Mutating a nanobody against an Adonisia turfae nucleotidyltransferase

The target nucleotidyltransferase, possibly one domain of the full protein: MGTAQSLSNTSEKKILTHKAVAASIQENLQSIQSFDVKSLELFGSVARNEATESSDLDFLVDFNSPATFDRYMDLKFFLENLFKCPIDLVTKRSLKPALQATVLKEAIRVA

The starting nanobody: EVQLVESGGGLVQAGGSLRLSCVASGITLSKDQLAWYRQPPGNERDWVATIFRRYTAYADSVKGRFTVSRDNAKNTLYLQMNSLEPEDTATYYCWDGRYDIWGQGTLVTVSS

Co-folded model of the target and the binder:
């Protein structure tokens, strides 16, 4: 029942894989795009296949227009509800260029 | 109420060292992109150093002399400034990139 399925009625907390994250993002792409998302990348421990049960799910986002606080928070809450774990949502424009290059080397584009 | 408060500035002779602190209240700094900026007298605010997770980056003018770090238990961002030069004279500000908030600044004056 809970070993091969994504159902959670008997499940324990699972370590997310980058494949599972990408699949869920694609299933919800229309909703994500409604937040004015230009790009969404997965980074951090999940992208490196080093996640633990305590790992946050880390995303870099770029919006088509300058992010508003409300747009950012709406996306963050949507992703928290989708994945049922803490989301660390980082705007790409907020990173200094030197950091962007380093983070993007390990990032996986998911939208 | 959310605040960032810098401290540790002062007058120091060239070649000296200072350690700046930025204490946060109302938010937790862990995992945020945090930065130090400085504003020399009569000039615009310049980026100095950034820390984000395990990543750090520095402006070329301070690389090798300044070190940014964070103590999550004390909810504090630090800037260790060594080999100070008169050109480092500025008001130094901390910045939290998650919330786009700034401290009030701490003045560093480096005399020759």
């Amino acid at each position: 029942m809970g070993t091969a399925q994504s159902l959670s009625n008997t499940s324990e907390k699972k370590i997310l894989t980058h494949k599972a994250v990408a699949a869920s993002i694609q299933e919800n792409l229309q909703s994500i795009q409604s937040f004015d998302v230009k790009s969404l990348e997965l980074f951090g421990s999940v992208a490196r296949n080093e996640a633990t049960e305590s790992s946050d799910l880390d995303f870099l986002v770029d919006f088509n227009s300058p992010a508003t606080f409300d747009r950012y928070m709406d996306l963050k809450f949507f992703l928290e509800n989708l994945f049922k774990c803490p989301i660390d949502l980082v705007t790409k424009r907020s990173l200094k260029p030197a950091l962007q290059a380093t983070v993007l080397k390990e990032a996986i584009r998911v939208a | 109420e959310v605040q960032l408060v810098e401290s540790g500035g002062g007058l120091v002779q060239a070649g000296g060292s200072l350690r700046l602190s930025c204490v946060a209240s109302g938010i937790t700094l862990s995992k945020d992109q945090l930065a130090w900026y400085r504003q020399p007298p009569g000039n615009e605010r310049d980026w100095v150093a950034t820390i984000f997770r395990r990543y750090t980056a520095y402006a070329d003018s301070v690389k090798g002399r300044f070190t940014v770090s964070r103590d999550n238990a004390k909810n504090t961002l630090y800037l260790q400034m060594n080999s100070l030069e008169p050109e480092d004279t500025a008001t130094y500000y901390c910045w939290d990139g998650r919330y786009d908030i700034w401290g009030q600044g701490t003045l560093v004056t480096v005399s020759s």

The site on the target includes a hydrophobic patch formed by Phe43 and Leu95 in loops and Ala98, Leu99 and Val103 on a helical surface. Around it lie polar Ser94 and Thr102, basic Arg48 and Lys96, and acidic Glu50, Asp56, Asp58, Asp88 and Glu106.

All structures, and whether each mutation raises or lowers binding, are computed predictions that no measurement has checked. Numbering runs sequentially along each chain and follows no antibody scheme. Every mutation is in the nanobody, and each mutant is compared with the parent sequence, meaning the best design so far. The first parent is the starting nanobody, which has no reliable modelled placement on the target.

Q: What happens with Ser30 to Lys, Gln33 to Glu and Leu34 to Val in CDR1, together with Phe52 to Leu in CDR2?

A: The combination is predicted to be harmful. It adds two charges and shrinks two hydrophobic side chains, but neither parent nor mutant can be placed reliably, so contacts offer no explanation.

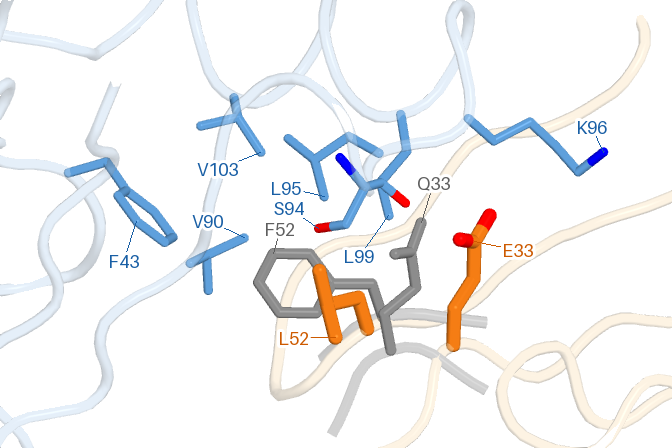
Phe52 to Leu and Gln33 to Glu, with old side chains in gray, new ones in orange, and target residues including Phe43, Lys96 and Leu99 in blue. Each close-up shows one of several predicted models, with close polar atoms joined by dashes; the text goes by what most predictions agree on, which may be fewer bonds.

Q: How does Thr50 to Ser in CDR2 fare?

A: It is predicted to be helpful. The nanobody now takes up a defined position, with Ser50 just brushing target Lys96 and Leu99. Serine keeps the hydroxyl and drops a methyl group, which may let the loop settle against the target. This mutant becomes the parent sequence.

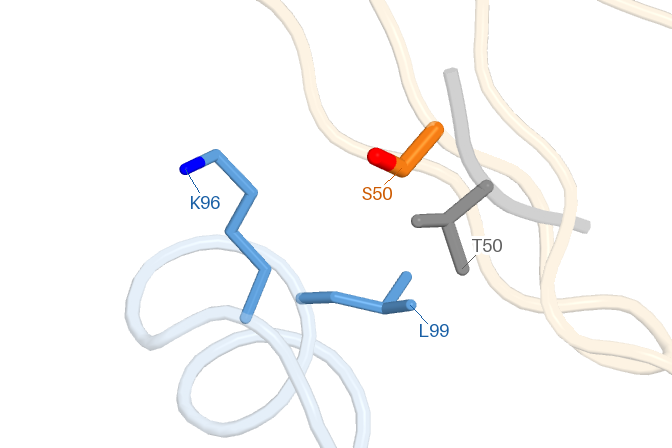
Thr50 to Ser beside target Lys96 and Leu99.

Q: What about Gln33 to Ile in CDR1, with Tyr55 to Leu, Thr56 to Val and Ala57 to Gly in CDR2?

A: Together they are predicted to be very harmful. In the parent, Gln33 hydrogen-bonds to the target backbone at Ser94 and Lys96, and Tyr55 does so at Gly44. The backbone of Thr56 bonds to target Thr102, and Ala57 rests on target Ala98 and Leu99. The mutant has no dependable placement. Losing polar groups may contribute, but no single mutation can be blamed.

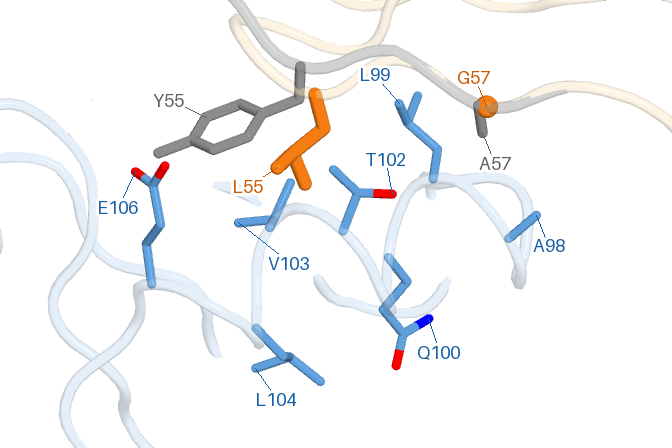
Tyr55 to Leu and Ala57 to Gly, overlaid on the parent's pose near target Ala98, Leu99, Thr102 and Val103.

Q: What does Tyr55 to Pro do alone?

A: This mutation is predicted to be very harmful. The tyrosine lies against target Phe43, Thr102, Val103 and Glu106 while bonding to Gly44. Proline lacks that reach and restricts the backbone, either of which could explain why no clear binding mode remains.

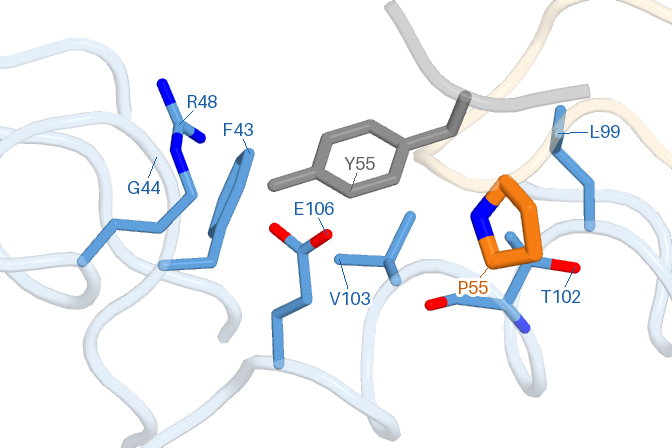
Tyr55 to Pro, overlaid on the parent's pose near target Phe43, Gly44 and Glu106.

Q: And Tyr55 to Trp?

A: Tryptophan is predicted to be harmful, and it leaves the placement uncertain. It is aromatic but larger and without a hydroxyl, which suggests that the space between target Phe43 and the helix needs more than just a ring.

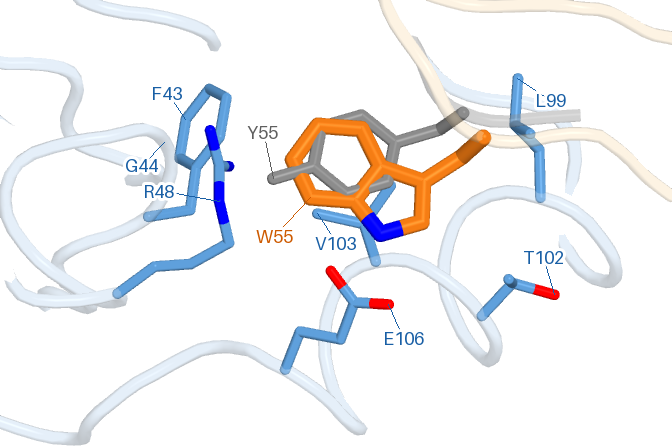
Tyr55 to Trp among target Phe43, Gly44, Thr102 and Val103.

Q: What is the effect of Gln33 to Glu by itself?

A: The change is predicted to be helpful. Glu33 gives up glutamine's hydrogen bonds to the target backbone and its contact with Leu95, but stays against target Leu99 and forms a salt bridge with Lys96. Pairing opposite charges plausibly outweighs the losses. This mutant is the new parent sequence.

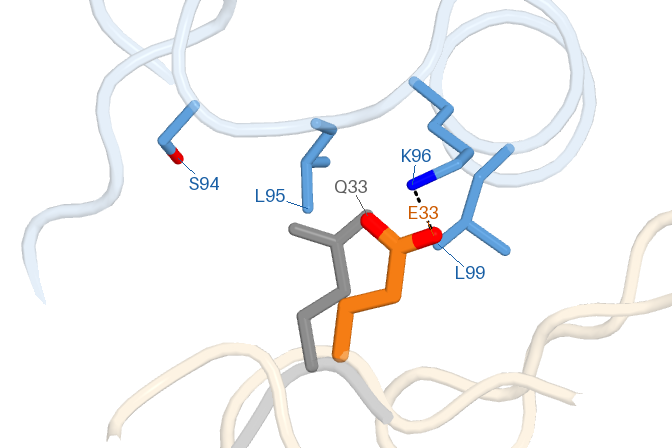
Gln33 to Glu beside target Ser94, Leu95, Lys96 and Leu99.

Q: How does Ser50 to Ile compare with the parent?

A: It is predicted to be very harmful. Serine only grazes target Lys96 and Leu99, and with isoleucine the complex is no longer well defined. A bulky, branched side chain without a hydroxyl probably fits poorly here, despite the nearby leucine.

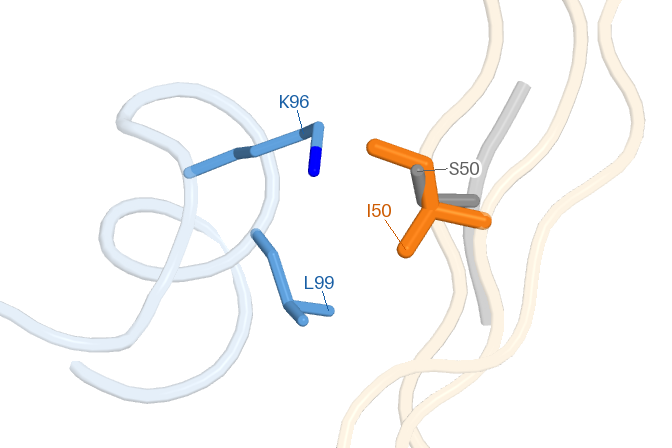
Ser50 to Ile beside target Lys96 and Leu99.

Q: What follows from Arg53 to Lys in CDR2?

A: The swap is predicted to be harmless, with no real gain. Lysine keeps the salt bridges to target Asp58 and Asp88 and adds contact with Phe43, so either positive side chain seems to serve. The parent keeps Arg53.

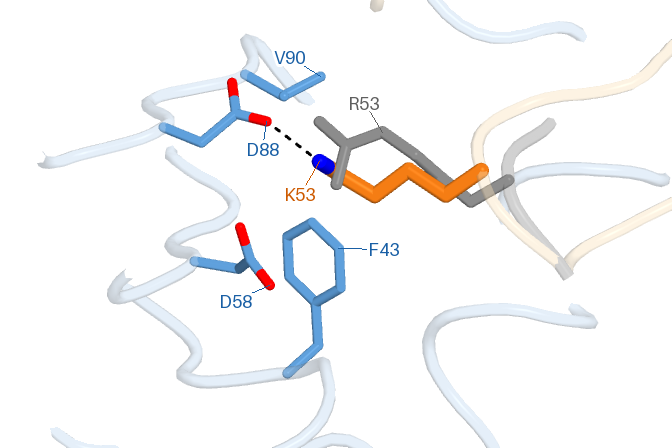
Arg53 to Lys near target Phe43, Asp58 and Asp88.

Q: What about Glu33 to Trp?

A: This is predicted to be very harmful. It replaces the charge that pairs with target Lys96 with a large ring, and no trustworthy placement emerges. Crowding beside target Lys96 and Leu99 is a possible cause.

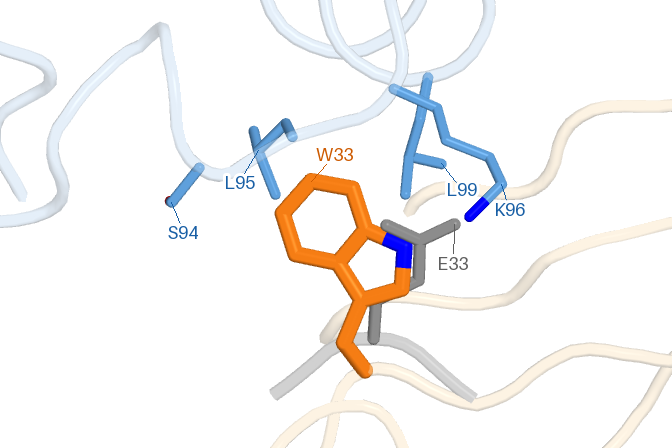
Glu33 to Trp, overlaid on the parent's pose near target Leu95, Lys96 and Leu99.

Q: What comes of combining Ser50 to Phe, Phe52 to Leu and Arg54 to Gln in CDR2 with Trp95 to Asp in CDR3?

A: The set is predicted to be very harmful. In the parent, Phe52 sits on the target's hydrophobic patch, Arg54 forms a salt bridge with target Glu50, and Trp95 skims target Lys96. The mutant finds no settled position. Bulk at position 50 is a suspect, given the isoleucine result, but the four effects cannot be separated.

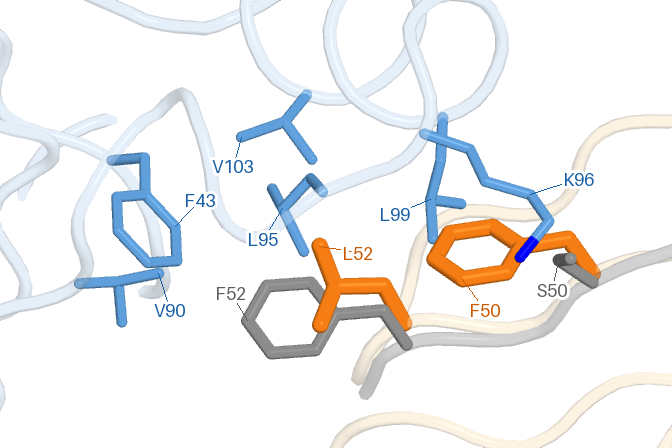
Phe52 to Leu and Ser50 to Phe, overlaid on the parent's pose near target Phe43, Leu95 and Leu99.

Q: What comes of combining Ser30 to Lys and Glu33 to Asn in CDR1 with Phe52 to Leu and Arg53 to Gln in CDR2?

A: The set is predicted to be very helpful. Asn33 trades the salt bridge with target Lys96 for a hydrogen bond to the Ser94 backbone and contact with Leu95. Leu52 still covers target Phe43, Leu95 and Leu99, though no longer Val90 or Val103. Gln53 hydrogen-bonds to target Asp58 in place of arginine's salt bridges. Position 30 makes no lasting contact before or after.

Unchanged nanobody residues also gain: Lys31 pairs with target Asp58, Ser50 settles against target Leu99, and Tyr55 hydrogen-bonds to target Arg48. Smaller side chains may let the loops seat better, although the credit belongs to the group. All four mutations enter the parent sequence.

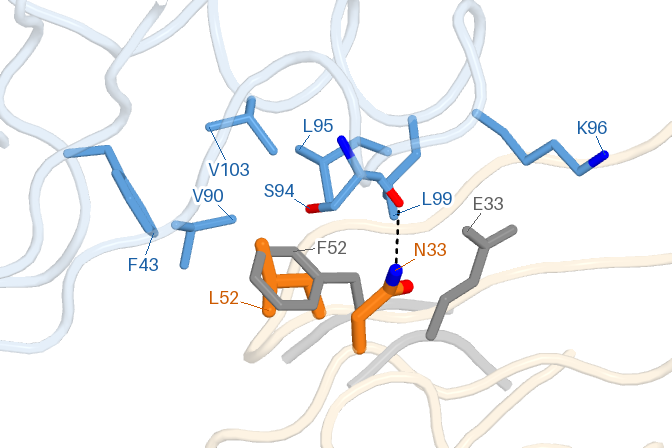
Phe52 to Leu and Glu33 to Asn near target Phe43, Ser94, Leu95 and Leu99.

Q: How does Ala57 to Leu in CDR2 fare?

A: It is predicted to be very harmful. Alanine's methyl group lies against target Ala98 and Leu99, whereas the mutant cannot be positioned with confidence. There is probably too little room against the helix for leucine.

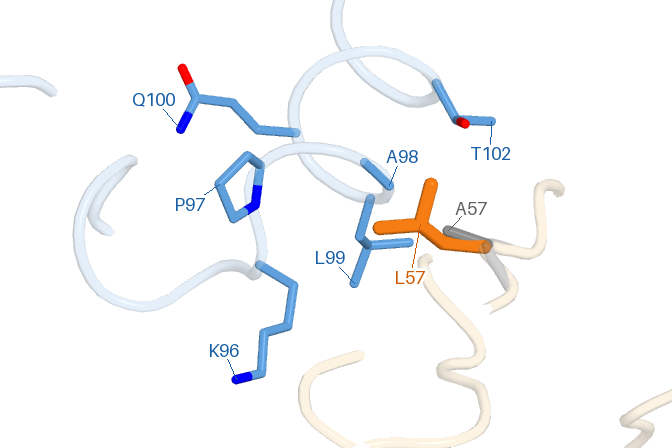
Ala57 to Leu, overlaid on the parent's pose near target Ala98, Leu99 and Thr102.

Q: What does Tyr55 to Arg do?

A: Arginine is predicted to be very harmful. It still touches target Phe43, Thr102 and Val103 and gains a salt bridge with Glu106. However, it loses tyrosine's hydrogen bonds to target Gly44 and Arg48 and brings positive charge close to that arginine. Elsewhere, nanobody Ser50 and Arg54 lose their packing against target Leu99 and Arg48, and Thr56 loses its backbone bond to target Thr102. The new charge pair apparently cannot repay the repulsion and the disturbed loop.

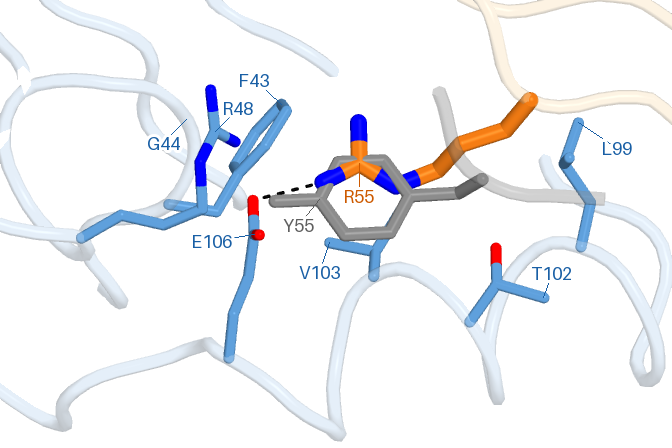
Tyr55 to Arg among target Phe43, Arg48, Thr102 and Glu106.

Q: What happens with Ser50 to Thr, which restores the starting residue?

A: The reversal is predicted to be harmful. Threonine still meets target Leu99, but the backbone bond from nanobody Thr56 to target Thr102 disappears. The extra methyl group may nudge CDR2 out of position.

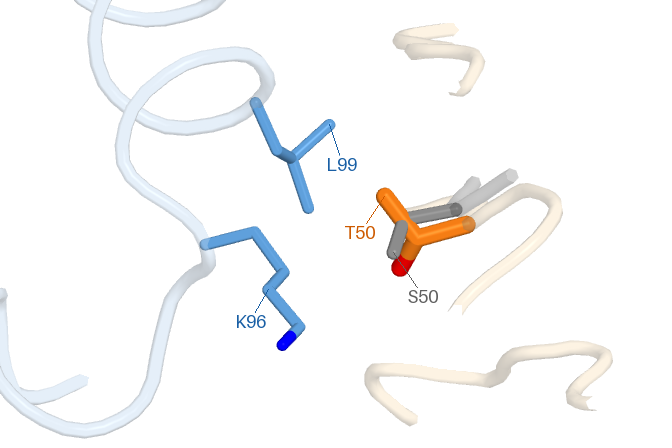
Ser50 to Thr beside target Lys96 and Leu99.

Q: And Gln53 to Val?

A: This mutation is predicted to be very harmful. Valine's short, nonpolar side chain cannot reproduce the hydrogen bond to target Asp58, and the binding mode becomes unclear. Since arginine, lysine and glutamine all reach that aspartate, length and a hydrogen-bond donor seem to matter.

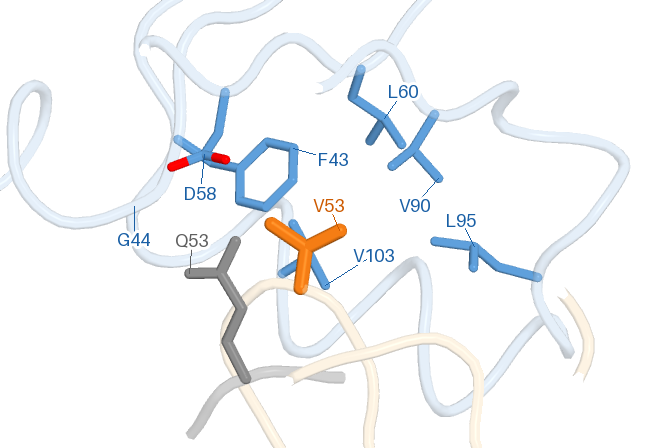
Gln53 to Val, overlaid on the parent's pose near target Phe43, Asp58 and Val90.

Q: What is the effect of Ser50 to Ala?

A: Alanine is predicted to be very harmful. Serine rests against target Leu99, and without its hydroxyl the nanobody has no reliable placement. Small size alone therefore seems insufficient. The hydroxyl might support the loop's shape, but the target contacts do not explain its importance.

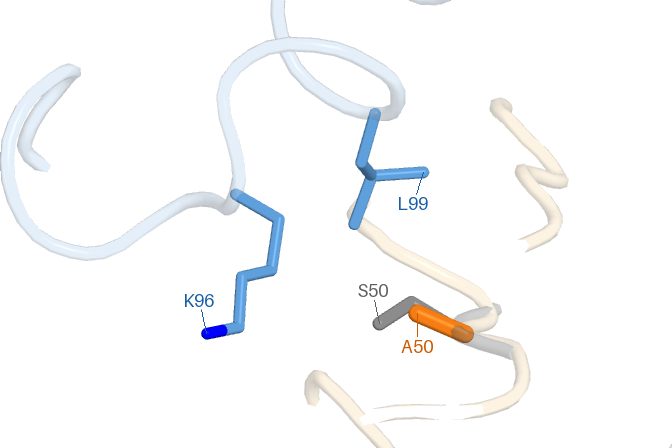
Ser50 to Ala, overlaid on the parent's pose near target Lys96 and Leu99.

Q: How does Asn33 to Gln compare with the parent?

A: It is predicted to be harmful. Glutamine keeps the contacts with target Ser94 and Leu95, and also reaches Leu99 and the backbone of Lys96. These contacts do not account for the outcome, and they show that touching more of the target need not improve predicted binding.

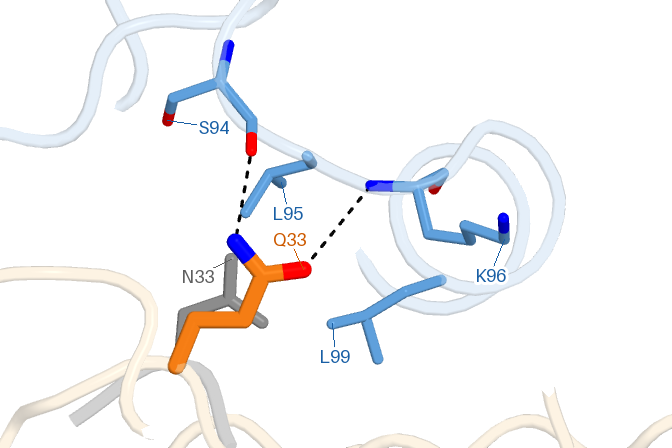
Asn33 to Gln beside target Ser94, Leu95, Lys96 and Leu99.

Q: What about Ala57 to Gln?

A: The change is predicted to be very harmful. Glutamine stays against target Ala98 and Leu99 and adds a hydrogen bond to Thr102. Yet nanobody Ser50 and Leu52 lose their packing against target Leu99, and Tyr55 loses its bond to target Gly44. The longer side chain probably props the loop away from the surface.

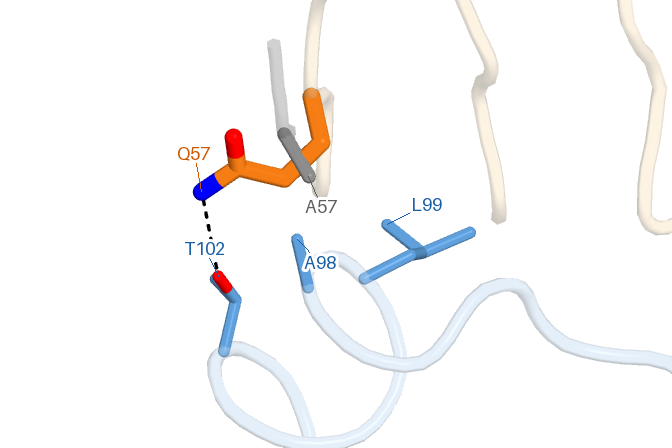
Ala57 to Gln beside target Ala98, Leu99 and Thr102.

The best design overall carries Ser30 to Lys, Gln33 to Asn, Thr50 to Ser, Phe52 to Leu and Arg53 to Gln. It is predicted to bind far better than the starting nanobody, through a confidently modelled interface.

Its sequence: EVQLVESGGGLVQAGGSLRLSCVASGITLKKDNLAWYRQPPGNERDWVASILQRYTAYADSVKGRFTVSRDNAKNTLYLQMNSLEPEDTATYYCWDGRYDIWGQGTLVTVSS

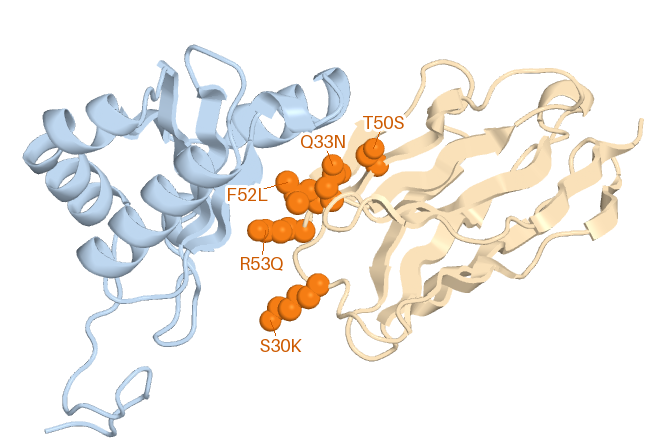
The whole final complex, with the target in pale blue, the nanobody in pale orange and side chains that differ from the start as orange spheres.

The predictions favor a binder whose CDR2 lies closely over the target's hydrophobic patch. Tyrosine is preferred at nanobody position 55, where it combines ring packing with hydrogen bonds to target Gly44, Arg48 and Glu106. Position 57 favors little alanine against the helix, and position 50 favors serine, which is both small and polar. Leu52 supplies hydrophobic contact, although its advantage over phenylalanine is never isolated, and the Thr56 backbone bonds to target Thr102.

Around this core, the predictions favor polar side chains. Nanobody position 53 suits a long hydrogen-bond donor facing target Asp58, and position 33 does better with asparagine or glutamate than with glutamine. In the final model, nanobody Lys31 pairs with target Asp56 and Asp58, Arg54 with target Glu50, and Arg98 with target Asp88. Framework Tyr37 and Trp47 lie against target Lys96. None of these supporting residues is tested alone.

The predictions argue against added bulk at positions 50 and 57, removal of the Ser50 hydroxyl, a large ring at 33, a short nonpolar residue at 53, and replacement of Tyr55, even by a residue that gains a salt bridge. They favor preserving the fit of the whole loop over adding a bond that costs neighboring residues their contacts.